Side-chain requirements for an antibody Fv against a Bacteroidaceae N-acetyltransferase

The site on this Bacteroidaceae N-acetyltransferase poses a problem of mixed chemistry. Its strands and loops place hydrophobic side chains beside charged and polar groups, so a binder must cover the former without depriving the latter of hydrogen-bond partners. The variants of an antibody Fv compared here address that problem. All structures and outcomes are computed, and none is measured in an assay.

The target sequence is: MNPKVLKSNNNYPFKNFSGTVWYVAMGDGDISGFMPLKRNNTGFHIDNYYISDDDPSVIDSLLDSLTEAMNNGKFSLTALVHKRHVRDFRRNHFNTTIELSEYDMMQYAPVGYE

The starting Fv, numbered sequentially along each chain, is: VH: QVQLVQSGAEVKKPGASVKVSCKASGYTFTDYYIHWVRQAPGQGLEWMGYIDLEDGATKYAQNFQDRVTMTRDTSISTAYMELSRLRSDDTAVYYCARRIDYPHGPDIFAYWGQGTTVTVSS VL: DIVMSQSPSSLSASVGDRVTITCKSSQSLYEENLDINMLAWYQQKPGKSPKLLIYWGSTLQSGVPDRFSGSGSGTDFTLTISSLQPEDFATYYCQQLRLPLTFGQGTKLEIK

Here is the predicted structure of the unmutated complex.
């Protein structure tokens, strides 16, 4: 999977040929974080993301873009979230659905979805 | 290469406490939790809890909640498990374990210490 | 808590035999968002720590011989050794991966 990195303070997604969508945050000319989205039966899922230095501002920037996209498309978004980031995801309106040990499964429901 | 090296065997009397150490090497110590699992003689494996090595936060299995304390010393990359008010049925091999490097997901233990035998006898 | 039941508790087999060990959970372990089963298999030889064989129901851990395979979904899982080798003498455990973590009681495999 060779996704192109979108250079933008907006963290806009792109699709590679396989249809995988990546949200990427840039800082000081380097990637500061990324969240790849997988399509599933209920919406989208994130299970393999990266946040440089666990920076909460990078998490907030990525999740702001992602949740806006989910709201526009009326998709739910699930994420496998490391325990150190659960508070940051909860701040962005994700809720824990399954408690694991080093990770939680968390879910975001789009605004205006019943 | 990831290694978890535990302290040596202990013999204790009922009512005493034991503190087992687990020294990690070959990776960044605070990037992963350490879990503790015990195995009584001839028995299966029993999960005791975990510690987040970055901030020291813990989760204990209910059966151990009031007797177990998990700590760490990040300066020497070492995790500790202390079990107090020992009983004869606490006789077991105690393991520390760490999750697999990849993939991200539910916890699976790819790395185990060699085990520490704790014998509790009157 | 999710109860894990293994069968058989012990079994004897000869080198070259195909061996199956089963594990049943009291609740479904399938996670649809990840498309995985939250189950792992371990091998433990006498006096040694457990060794991870298979995770997420059917994924073979790096360095594990391909004679080991995992199958099943939901509540019923099987570990298969396609051609038993002398070094496969061990006890095998399944583990479910939701908190609190629980293990099966073990299956002792003895080689005739």

In the starting model, heavy-chain Tyr33, Tyr50, Arg99, His104, Pro106 and Asp107 gather around target residues Leu100 to Tyr103, and heavy-chain Lys59 forms a salt bridge with target Glu99. The light chain covers strand residues, including target His45, Thr78, Ile98 and Met105. Each design is made from, and compared with, the best sequence so far, called the parent sequence.

1. Light-chain L99V shortens a CDR-L3 leucine that rests against target Glu99, Leu100 and Ser101. With L99V in place, the binder is predicted to outperform the parent sequence, and the edit is carried forward. Valine keeps this packing and adds a backbone-to-backbone hydrogen bond with target Glu99. Light-chain Asn33 gains contacts with target His45 and Thr78, while heavy-chain His104 and Asp107 give up some hydrogen bonding. The smaller, β-branched side chain probably lets the backbones approach more closely.

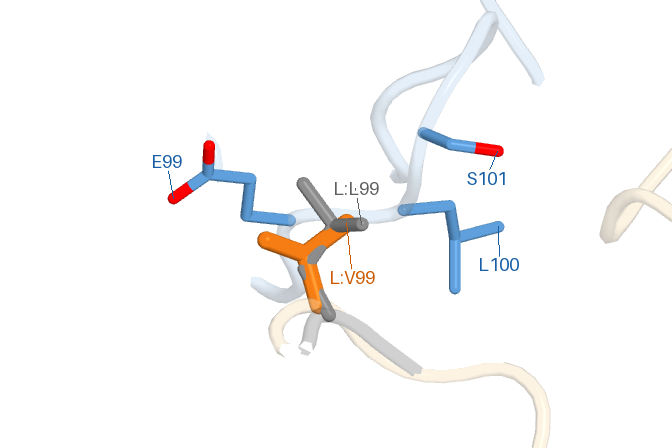
Light-chain L99V is shown with the old side chain in gray, the new one in orange, and target Glu99, Leu100 and Ser101 in blue. Dashes in these pictures mark polar contacts in a single prediction; only those that persist from model to model count as bonds in the text.

2. Heavy-chain Y50K replaces a tyrosine lying against target Ser101, and light-chain V99T adds polarity where valine meets target Glu99, Leu100 and Ser101. Predicted affinity diminishes, so the parent sequence stays. The pose shifts: the lysine pairs with target Glu99 but approaches the like charge of target Lys83, and the threonine bonds to the backbone of target Thr97 instead. Heavy-chain Tyr33 and Arg99 lose their hold on target Glu102. This slip in register may explain the result, though neither edit can be blamed alone.

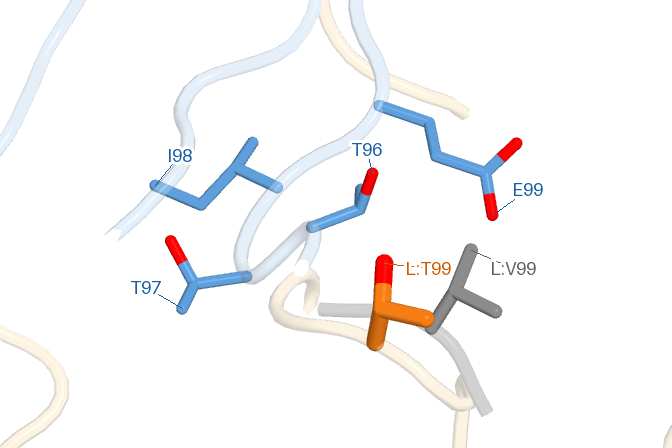
Light-chain V99T is shown beside target Thr96 to Glu99, with the old binder superposed on the new pose.

3. Heavy-chain H35R/D107R alters a histidine at the fringe of target Ser101 and Glu102, and an aspartate that hydrogen-bonds to the former and to the backbone of the latter. Predicted binding with H35R/D107R worsens sharply, and both edits are dropped. The Fv can no longer be placed reliably. Although positive charge might seem suited to a nearby glutamate, the long arginines plausibly crowd the loop, and neither can accept hydrogen bonds as aspartate does.

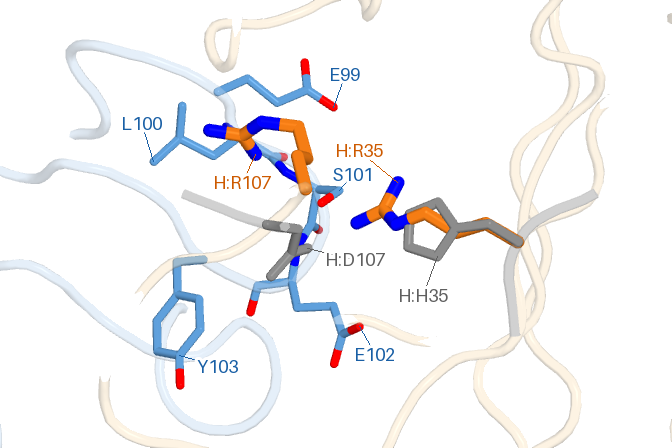
Heavy-chain H35R/D107R is superposed on the parent's pose beside target Glu99 to Tyr103.

4. Heavy-chain R99L replaces the CDR-H3 arginine that lies against target Glu102. Carrying R99L, the modelled complex appears far less stable than that of the parent sequence, which is kept. No dependable pose emerges from which to read new contacts. Leucine is shorter and uncharged, so it may leave target Glu102 without a countercharge, in a region where heavy-chain Asp107 adds further negative charge.

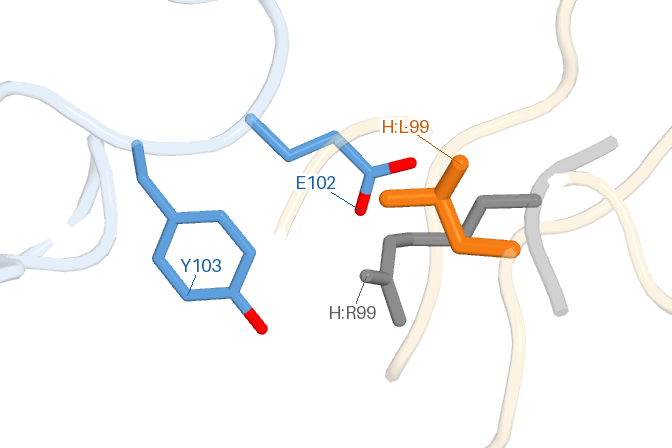
Heavy-chain R99L is shown with target Glu102 and Tyr103.

5. Light-chain L34V/M38V shortens two CDR-L1 residues: the leucine sits against target His45, Leu80 and Met105, while the methionine only grazes target Leu100. Introduced into this binder, the pair is a large predicted setback for binding and is discarded. The binding geometry becomes uncertain. Valine probably lacks the reach to cover this largely hydrophobic patch, although the design does not separate the two edits.

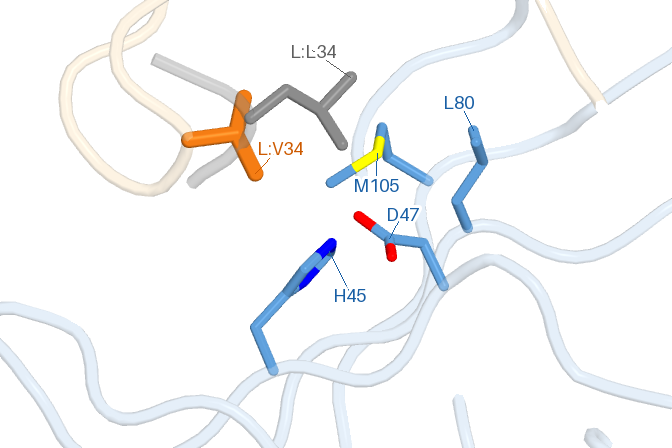
Light-chain L34V is superposed on the parent's pose near target His45, Asp47, Leu80 and Met105.

6. Light-chain V99Y puts an aromatic ring where valine fits against target Glu99, Leu100 and Ser101 and bonds to the target backbone. With V99Y in place, the binder is predicted to underperform the parent sequence by a wide margin, so valine stays. The variant finds no convincing orientation. Together with the advantage of valine over leucine, this suggests that close backbone pairing leaves little room for bulk.

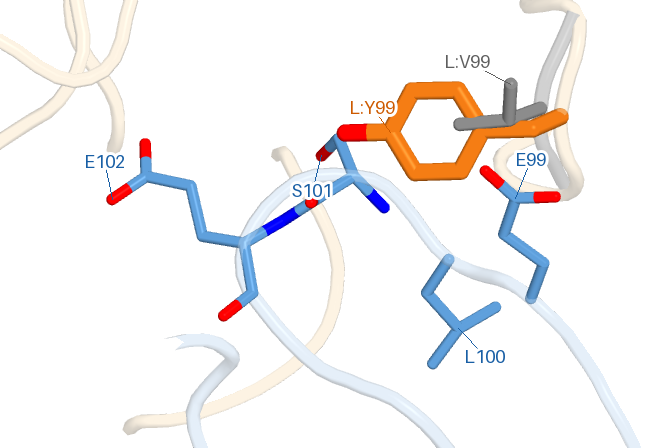
Light-chain V99Y is superposed on the parent's pose beside target Glu99 to Glu102.

7. Heavy-chain Y102I/I108V changes a CDR-H3 tyrosine that brushes target Asn48 and an isoleucine with no persistent target contact. Predicted affinity improves over the parent sequence, and both edits are carried forward. Neither new residue engages the target steadily, but heavy-chain His104 gains packing against target Asn48 and Tyr49 and a backbone hydrogen bond to target Tyr103. The benefit therefore seems indirect, perhaps arising from the way one or both edits settle the CDR-H3 loop.

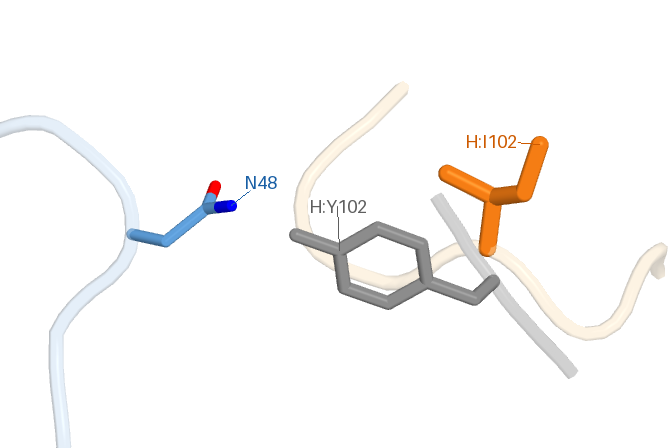
Heavy-chain Y102I is shown with target Asn48.

8. Heavy-chain Y32H exchanges a CDR-H1 ring that makes only glancing contact with target Glu102. Predicted binding with Y32H holds at about the same level, and the parent sequence is retained. Histidine meets the glutamate just as lightly, which suggests that the position is too peripheral to distinguish these rings.

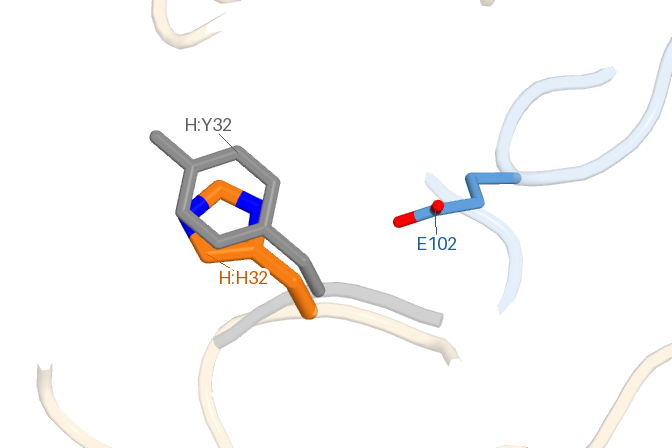
Heavy-chain Y32H is shown with target Glu102.

9. Heavy-chain R99Y substitutes a large, polar aromatic residue for the arginine beside target Glu102. Carrying R99Y, the modelled complex appears much less stable than that of the parent sequence, and the edit is rejected. No trustworthy pose is obtained. Since neither leucine nor tyrosine can stand in for arginine, the position probably depends on positive charge or flexible reach more than on bulk.

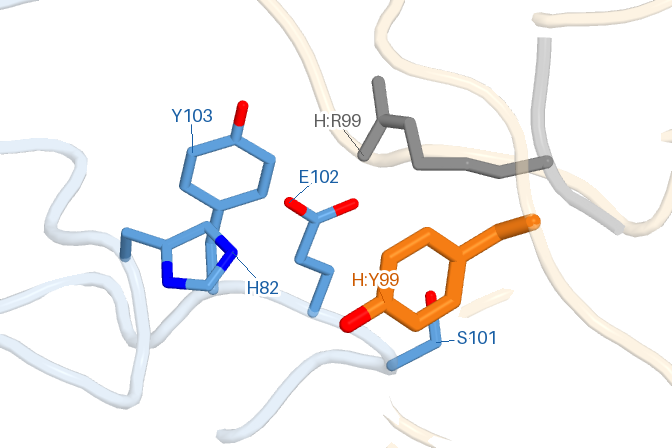
Heavy-chain R99Y is shown with target His82, Ser101, Glu102 and Tyr103.

10. Light-chain E32Q neutralizes a CDR-L1 glutamate in marginal contact with target Asn41. Introduced into this binder, E32Q is a roughly neutral change for predicted binding and is not adopted. Glutamine makes no lasting contact with the target, so the charge at this edge appears to contribute little.

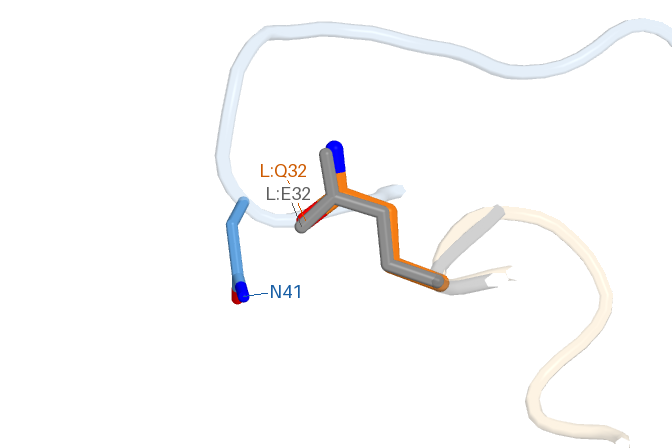
Light-chain E32Q is shown with target Asn41.

11. Heavy-chain D31L/G105P replaces an aspartate that skims target Arg84 and Glu102, and a CDR-H3 glycine that scarcely reaches target Leu80 and Tyr103. Predicted binding with D31L/G105P worsens, leaving the parent sequence unchanged. The leucine finds no steady partner. The proline packs against target Leu80 and Tyr103, but neighbouring heavy-chain His104 loses its contacts with target Tyr49 and Tyr103, including the backbone hydrogen bond. Proline may restrict a conformation that glycine allows, although removing the aspartate could also contribute.

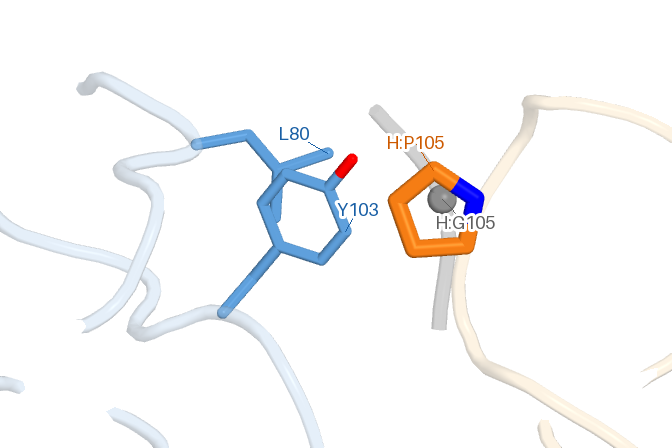
Heavy-chain G105P is shown with target Leu80 and Tyr103.

12. Heavy-chain Y33W/D52L enlarges a ring lying against target Lys83 and Glu102 and removes a CDR-H2 aspartate that forms a salt bridge with target Arg84. With both edits in place, the binder is predicted to underperform the parent sequence, and neither is kept. Tryptophan preserves the tyrosine's contacts and adds target Ser101. Leucine makes no stable contact, heavy-chain Glu54 also loses its salt bridge with target Arg84, and heavy-chain His104 loses packing. Lost charge pairing is a plausible cause, but a cost from the larger ring cannot be excluded.

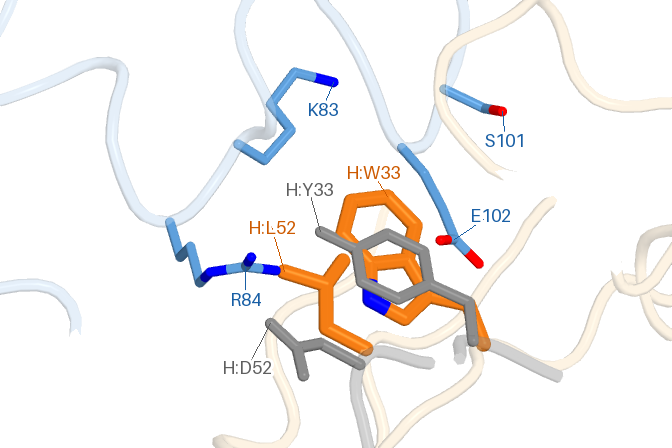
Heavy-chain Y33W/D52L is shown with target Lys83, Arg84, Ser101 and Glu102.

13. Light-chain N33D/R98Q alters an asparagine that hydrogen-bonds to target Asn40 and lies against target His45 and Thr78, along with an arginine resting on target Ile98. Computed affinity improves over the parent sequence, and both edits are carried forward. The aspartate hydrogen-bonds to target Asn40 and Thr78 and makes a backbone hydrogen bond to target Lys38, while the glutamine covers target Ile98 and Leu100. The richer polar network, the broader packing, or both may account for the gain. Heavy-chain His104 again loses packing against target Tyr49 and Tyr103, so that packing appears dispensable.

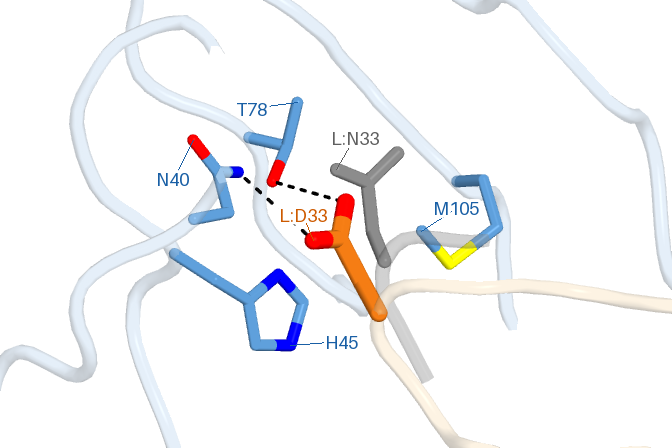
Light-chain N33D is shown with target Asn40, His45, Thr78 and Met105.

14. Heavy-chain Y33K/G105F replaces the tyrosine spanning target Lys83, Ser101 and Glu102, and the glycine bordering target Leu80 and Tyr103. Carrying Y33K/G105F, the modelled complex appears less stable than that of the parent sequence, which stands. Lysine forms a salt bridge with target Glu102 but forfeits the backbone hydrogen bond to it and the packing against target Lys83. Phenylalanine finds no steady contact, and heavy-chain His104 and Asp107 lose interactions with target Asn48 and Glu102, respectively. The new charge pair apparently cannot offset the missing ring, a disturbed CDR-H3, or both.

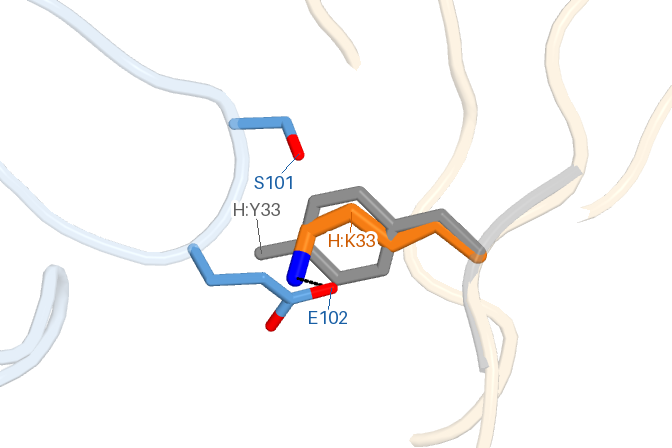
Heavy-chain Y33K is shown with target Ser101 and Glu102, with the old binder superposed on the new pose.

The best sequence overall is design 13, which combines heavy-chain Y102I/I108V with light-chain N33D/R98Q/L99V. It is predicted to bind far better than the starting Fv, although its interface is modelled with only moderate confidence.

Its sequence is: VH: QVQLVQSGAEVKKPGASVKVSCKASGYTFTDYYIHWVRQAPGQGLEWMGYIDLEDGATKYAQNFQDRVTMTRDTSISTAYMELSRLRSDDTAVYYCARRIDIPHGPDVFAYWGQGTTVTVSS VL: DIVMSQSPSSLSASVGDRVTITCKSSQSLYEEDLDINMLAWYQQKPGKSPKLLIYWGSTLQSGVPDRFSGSGSGTDFTLTISSLQPEDFATYYCQQLQVPLTFGQGTKLEIK

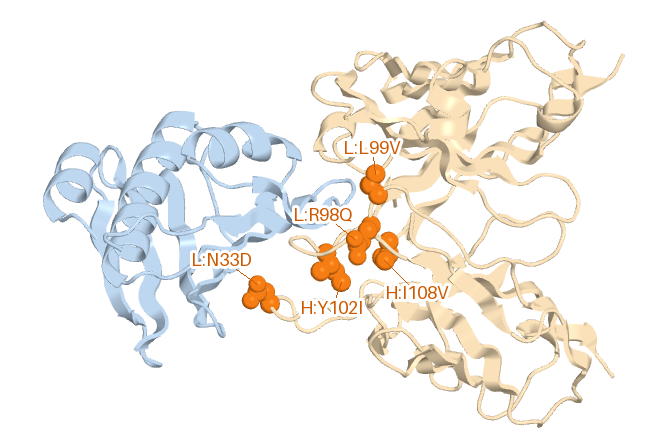
The whole final complex is shown with the target in pale blue, the binder in pale orange, and side chains that differ from the start as orange spheres.

The predictions favor a binder that grips target residues Glu99 to Tyr103 with both chains. On the heavy chain, this means an aromatic residue at position 33, arginine at 99 and a hydrogen-bond-accepting aspartate at 107, supported by Lys59, His104 and Pro106. On the light chain, they favor compact valine at 99 for backbone pairing, long hydrophobic side chains at 34 and 38 over target Leu80, Met105 and Ile98, and aspartate at 33 together with glutamine at 98. The preferences at position 99 of each chain rest on single edits, while the others are inferred from paired edits or contacts alone. The predictions disfavor bulk at light-chain 99, loss of heavy-chain Arg99 and extra arginines crowded against the target loop. More tentatively, they argue against replacing heavy-chain Gly105 or removing the acidic partners of target Arg84.